# Tuning a minibinder against a PilZ domain-containing protein

The starting design was a 92-residue minibinder that sat against the strands and loops of a PilZ domain-containing protein from Sphingomonadaceae. All structures and outcomes here were computed, and none was tested by experiment.

Target sequence: MGVTILCEVRQGTRPWKMARLEDLSPGGFRIAWFPEARPELPLRIRIPGMQLLTARICWERDAVIGCEFEAPLHIAVFEHIVQSTQTA

Starting binder: QSRQQMKNYFRNAFKMAKARENEPDSESFKELKAMAGYLAGDPSVKKEKLEPAGGSKMSPKDMLKKMFSPSEMKILAEEAVEIVAEEKAAAQ

Computed backbone of the complex, before any changes:
């Protein structure tokens, strides 16, 4: 299911920065604009209302990156993320 | 993505980033505050420069253009006005 959310991301020792996650699924997501990505480093992600998540970069094209979670999200966790981003 | 969902995404991200504004290795609140200020028409943020994920410094306007379409920015501006007003009231 495609969903758009704003989250914080970082790699390595770089600071946490805002990113727009798109096409979120239990298995992964895409970041619409993430310049100068380091595909060899894990991506750390903070989604509102969630514990810290880890993903890897699977591909990169024109500052867009496709990412896969280290472990797929349980469907109930995924549904919680989608629902909680729909309320302020 | 509905109109209200876009506003909720923006507000929830702002709340999360604000809760961590004092983290020494976090720049997310600075980025969101500058973007919200720009969307709400605050002239003081026009000169601000942000450093996205290892890239060259850019204005809040340019960062918003990278992340959102013009129609999405119009939606977010409605929410940003509310957020900025709340932040100014809280700062007094």
């Amino acid at each position: 299911m495609g969903v758009t959310i704003l989250c914080e991301v970082r790699q390595g020792t770089r600071p946490w920065k805002m990113a727009r996650l798109e096409d979120l699924s239990p298995g992964g997501f895409r970041i619409a604009w993430f310049p100068e990505a380091r595909p060899e480093l894990p991506l750390r992600i903070r989604i509102p209302g969630m514990q810290l998540l880890t993903a890897r970069i699977c591909w990169e094209r024109d500052a867009v990156i496709g990412c896969e979670f280290e472990a797929p999200l349980h469907i109930a966790v995924f549904e919680h993320i989608v629902q909680s981003t729909q309320t302020a | 993505q509905s109109r209200q969902q876009m506003k909720n995404y923006f507000r929830n991200a702002f709340k999360m980033a604000k809760a961590r504004e004092n983290e020494p290795d976090s720049e997310s609140f600075k980025e969101l505050k500058a973007m919200a200020g720009y969307l709400a028409g605050d002239p003081s943020v026009k000169k601000e420069k942000l450093e996205p994920a290892g890239g060259s410094k850019m204005s809040p306007k340019d960062m918003l253009k990278k992340m959102f379409s013009p129609s999405e920015m119009k939606i977010l501006a409605e929410e940003a006005v509310e957020i900025v007003a709340e932040e100014k009231a809280a700062a007094q």

The binder's first helix lay across target Thr4, Leu6, Glu8 and Pro48 and reached the target's C-terminal end. The next loop and second helix followed target Trp16 to Met18, while later segments gathered around target Trp33 and Arg20. Each variant below was compared with the baseline, meaning the best design up to that point.

## Around target Arg20, Leu6 and Glu8

The E72Q variant ranked lower than the starting design. Binder Glu72 had formed a salt bridge with target Arg20, which glutamine hardly reached. The two side chains are similar in size, so the missing negative charge was the likely cause.

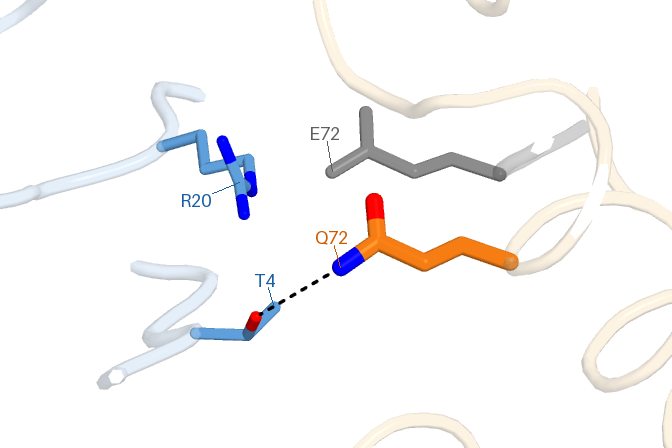
E72Q near target Thr4 and Arg20, with the old side chain in gray, the new one in orange and target residues in blue. Only one of the repeated predictions is pictured each time, with dashes for its possible hydrogen bonds; the text follows the consensus of the predictions, so the two can differ.

A13W was predicted to be damaging. Binder Ala13 had rested on target Leu6, and tryptophan added contact with target Met18. However, neighbours on the first helix lost contacts with target Thr4, Pro48 and Gln86, suggesting that the bulky ring disturbed how the helix sat.

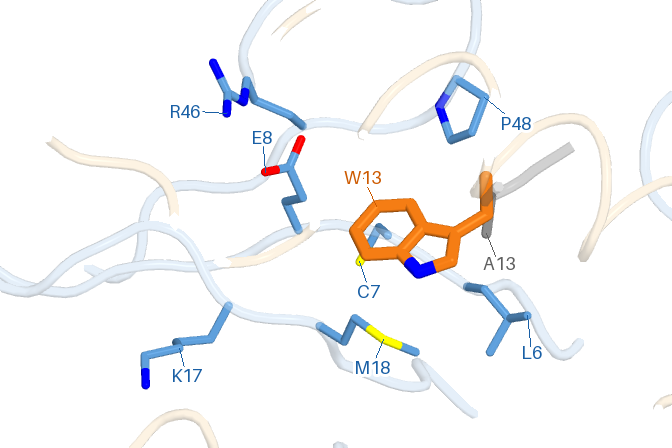
A13W among target Leu6, Glu8, Met18 and Pro48.

With M16H, the modelled interaction got stronger, and this variant became the baseline. Methionine had spread over target Cys7, Glu8 and Arg46 to Pro48. Histidine kept the proline contact and hydrogen-bonded to target Glu8, while binder Tyr9 and Asn12 gained bonds to the backbone of target Thr85. A polar partner for the glutamate may have mattered more than broad packing.

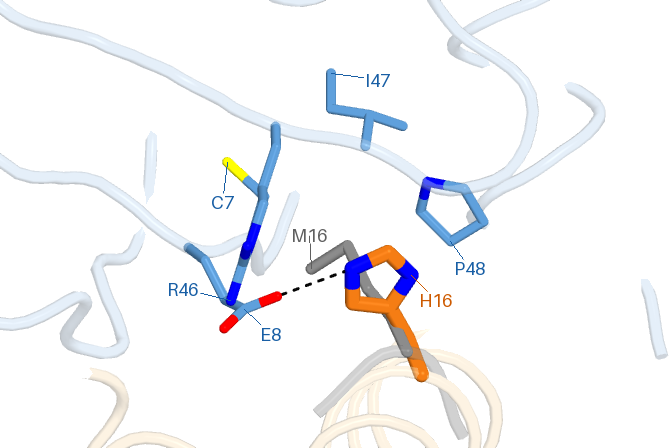
M16H beside target Glu8, Arg46 and Pro48.

## The edges of the interface

Together, D25V and G55S had a negative predicted effect. Valine kept the backbone hydrogen bond to target Trp16 but gave up aspartate's salt bridge with target Arg10. Serine hydrogen-bonded to target Glu36, which glycine had only grazed. The lost charge pair may have outweighed that gain, although neither mutation was tried alone.

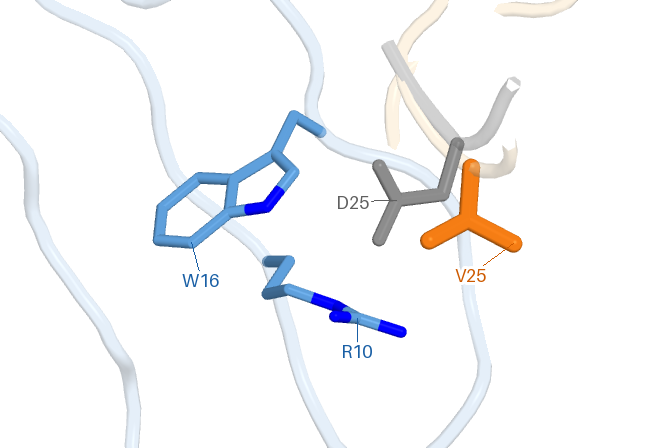
D25V next to target Arg10 and Trp16.

Q1Y ranked far lower. Tyrosine preserved glutamine's hydrogen bond to the backbone of target Thr4 but not its packing there, and binder Tyr9 and Asn12 lost their bonds to target Thr85. The ring may have shifted the first helix, though these changes hardly explained so large a drop.

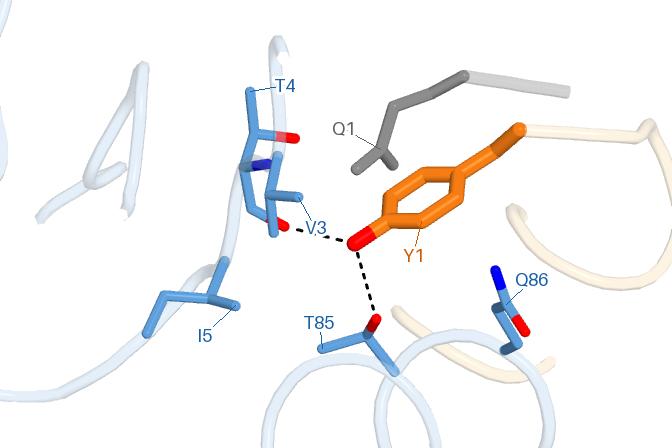
Q1Y with target Thr4, Thr85 and Gln86.

The binder mutation R20K was predicted to be tolerated, leaving the baseline as it was. Lysine, like arginine, lay against target Arg46 and held a positive charge close to it, so the local chemistry changed little.

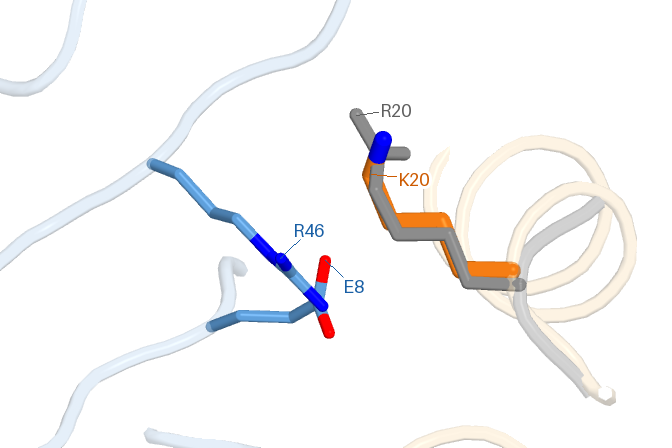
Binder R20K near target Glu8 and Arg46.

K66S weakened the modelled interaction. Both lysine and serine touched target Trp33, but lysine's long chain can cover more of an aromatic ring. That difference may have contributed, as may the contacts lost elsewhere with target Thr4, Lys17 and Thr85.

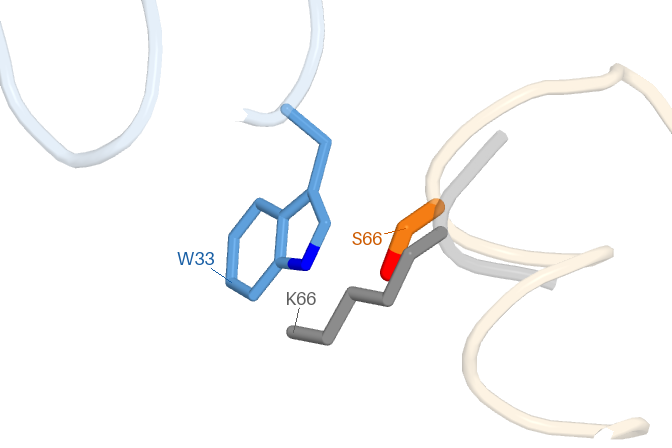
K66S against target Trp33.

## Along the binder's first helix

The variant combining N8Q and E31D ranked lower. Binder Asn8 had hydrogen-bonded to the backbone of target Gln86, whereas the longer glutamine only brushed target Thr87, and neighbouring bonds to the target's tail disappeared. At binder position 31, aspartate formed a salt bridge with target Lys17 but lost glutamate's bond to the backbone of target Met18. This pair alone could not separate the two effects.

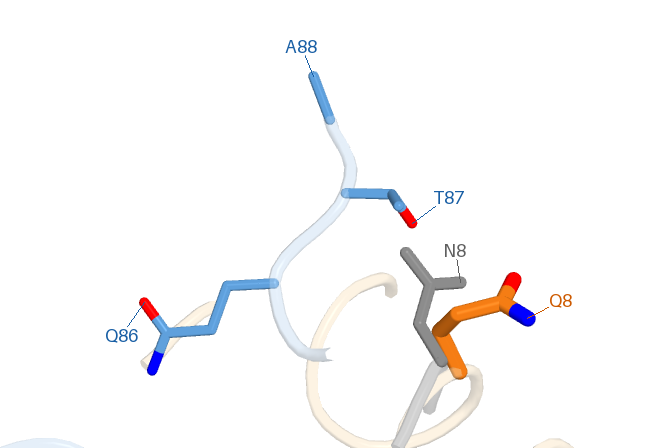
N8Q beside target Gln86, Thr87 and Ala88.

For N8H, the predicted effect was negative. Histidine bonded to the backbone of target Ser84 and Thr87 in place of Gln86, while binder Tyr9 and Asn12 let go of target Thr85. The new hydrogen bonds apparently did not make up for the network that asparagine had supported.

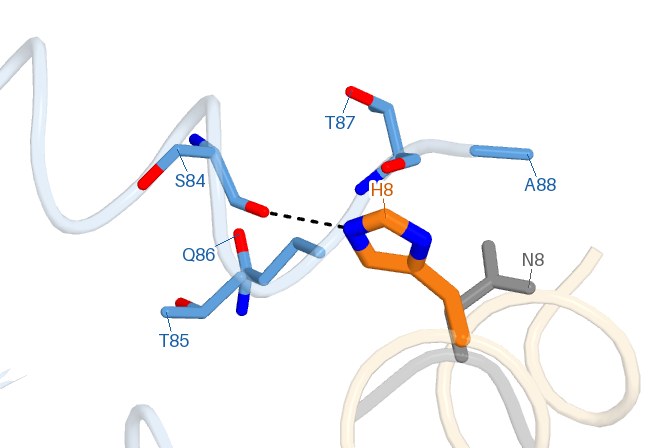
N8H along target Ser84 to Ala88.

Y9M was predicted to be advantageous and joined M16H in the baseline. Methionine kept tyrosine's contacts with target Thr4 and Leu6 and the backbone bond to target Thr85, but exchanged packing against target Gln86 for Ile5. A flexible, nonpolar chain plausibly fitted this hydrophobic stretch of strand better than a rigid ring.

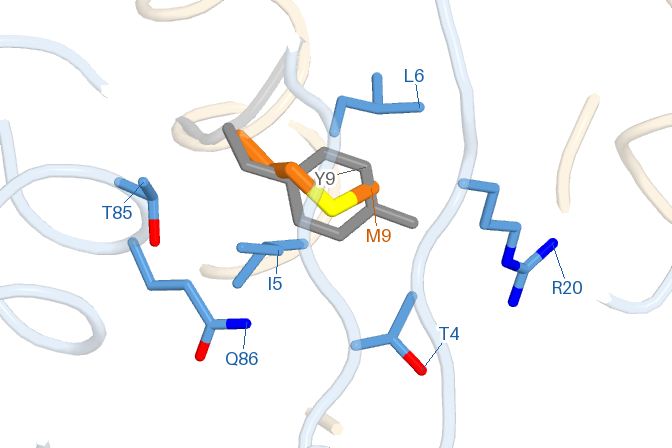
Y9M with target Thr4, Ile5, Leu6 and Thr85.

The modelled interaction got weaker with A13K. Lysine retained alanine's contact with target Leu6, reached target Pro48 and formed a salt bridge with target Glu8. Meanwhile, the binder loop after the helix lost contacts with target Arg46 and Trp16. As with tryptophan, a larger residue here seemed to gain contacts at the expense of others.

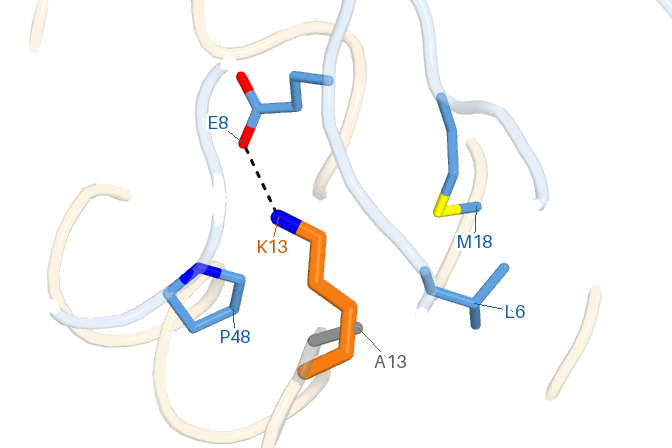
A13K among target Leu6, Glu8, Met18 and Pro48.

## Charged patches and the Trp33 surface of the target

E23R with E72R was predicted to be damaging. Binder Glu23 and Glu72 had paired with target Arg46 and Arg20, respectively, and each salt bridge gave way to neighbouring positive charges. Repulsion was a likely cause, though each site's share was unknown.

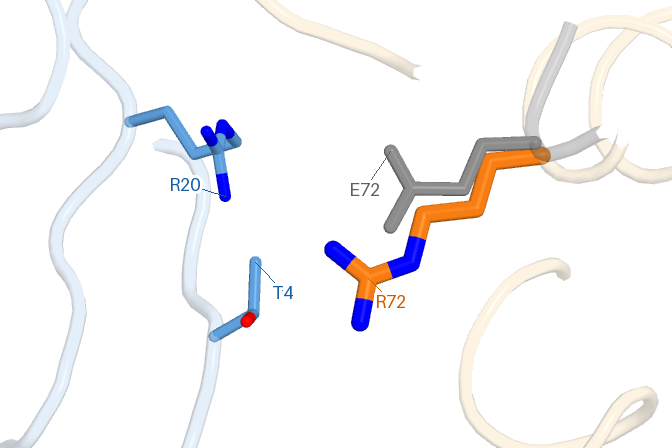
E72R near target Thr4 and Arg20.

M63V ranked about level with the baseline and was not kept. Neither methionine nor valine made lasting contact with the target in this comparison, which fitted the neutral result.

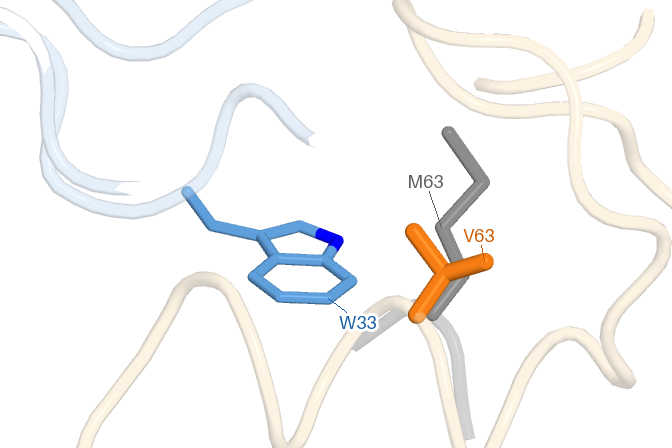
M63V in the vicinity of target Trp33.

On its own, E31D had a neutral predicted effect and was not carried forward. The shorter aspartate held the salt bridge with target Lys17 while losing the packing there and the bond to target Met18. This suggested that N8Q had caused the earlier pair's decline, although the baseline had since changed.

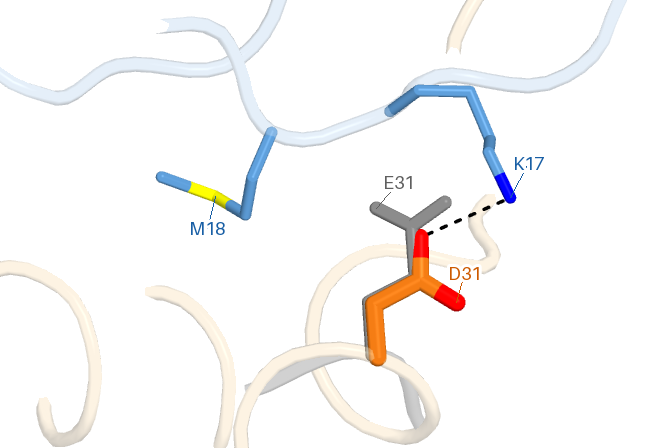
E31D beside target Lys17 and Met18.

E51F was predicted to be tolerated, and the baseline stayed the same. Binder residue 51 bonded to target Lys17 through its own backbone both before and after, which probably explained why such different side chains served equally.

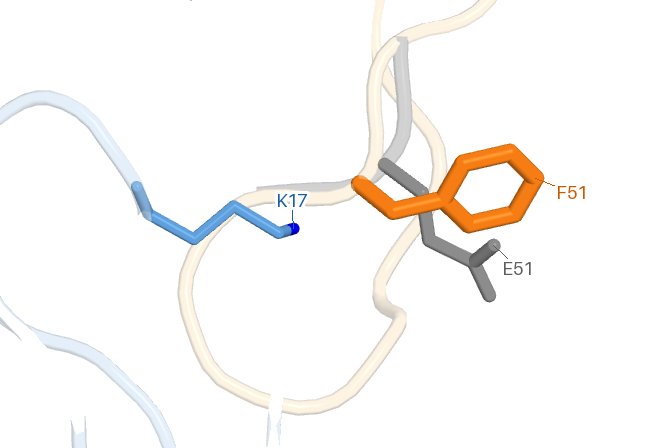
E51F next to target Lys17.

## Around the binder's second helix and neighbouring patches

Combining N12Q and E27S made the modelled interaction weaker. Binder Asn12 had bonded to the backbone of target Ser84, Thr85 and Thr87, but glutamine held only the first, and binder Asn8 lost its grip as well. Serine kept the backbone pairing with target Trp16 but lacked glutamate's packing against target Pro15 and salt bridge with target Lys17. Either mutation could have been responsible.

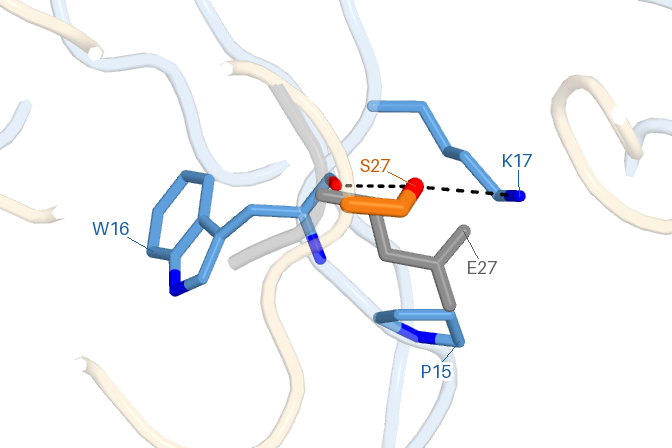
E27S along target Pro15, Trp16 and Lys17.

The variant with L32M and P52L ranked higher, and both mutations entered the baseline. Binder Met32 rested on target Met18 as leucine had, while binder Leu52 kept proline's contact with target Trp33 and extended to target Pro35. Elsewhere, binder His16 and Arg20 gained contacts with target Glu8, though binder Met9 lost its backbone bond to target Thr85. Wider nonpolar coverage may have helped, but neither mutation could be credited alone.

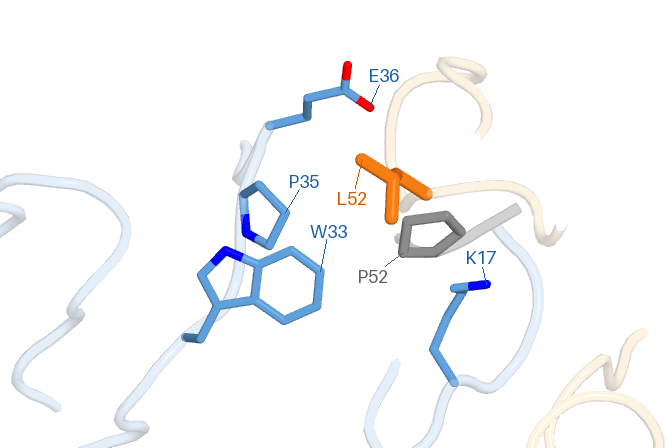
P52L with target Trp33, Pro35 and Glu36.

The predicted effect of E27L with F68D was strongly negative. Binder Glu27 had lain against target Pro15 and Trp16, and binder Phe68 against target Leu6 and Arg20. The variant could not be placed reliably on the target, so its contacts were unknown. Replacing an aromatic ring with a charge beside a leucine could be costly, but E27L may also have contributed.

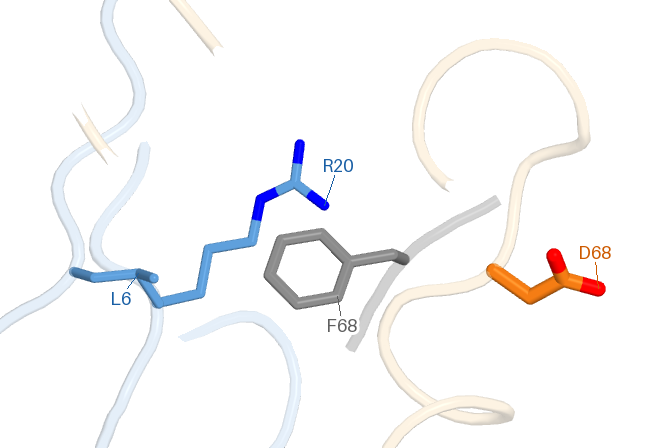
F68D near target Leu6 and Arg20, with the variant laid onto the earlier design's pose.

## The interface as a whole

The best design carried Y9M, M16H, L32M and P52L. It ranked far higher than the start, and its interface was predicted with confidence.

Final binder: QSRQQMKNMFRNAFKHAKARENEPDSESFKEMKAMAGYLAGDPSVKKEKLELAGGSKMSPKDMLKKMFSPSEMKILAEEAVEIVAEEKAAAQ

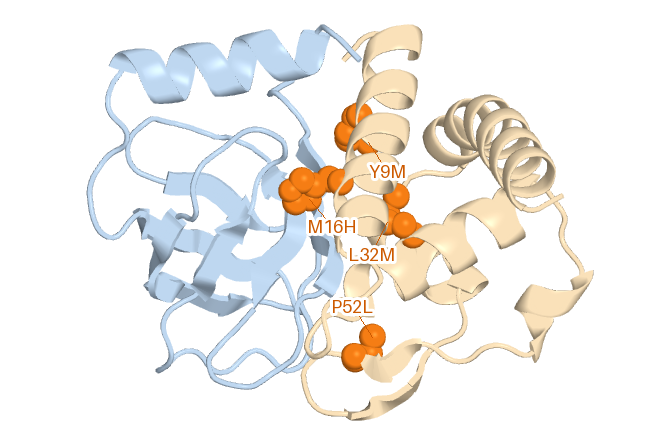
The whole final complex, with the target in pale blue, the binder in pale orange and side chains that differ from the start as orange spheres.

On the binder's first helix, the predictions favored flexible, nonpolar Met9 against target Thr4 to Leu6, small Ala13 over target Leu6, and His16 as a hydrogen-bond partner for target Glu8. They also favored keeping binder Gln1, along with the short amides Asn8 and Asn12 facing the target's tail. Binder Met32 and Leu52 were favored as a pair, covering target Met18, Trp33 and Pro35.

The higher-ranked designs kept acidic binder residues at 23, 25 and 72, opposite target Arg46, Arg10 and Arg20, together with binder Glu27, Lys66 and aromatic Phe68. Of these, only positions 66 and 72 were varied alone. Binder positions 20, 31, 51 and 63 accepted the substitutions tried. The predictions argued against bulk at binder position 13, tyrosine at position 1, removing or reversing the charges facing the target's arginines, and mutations that added a local contact while loosening the surrounding interface.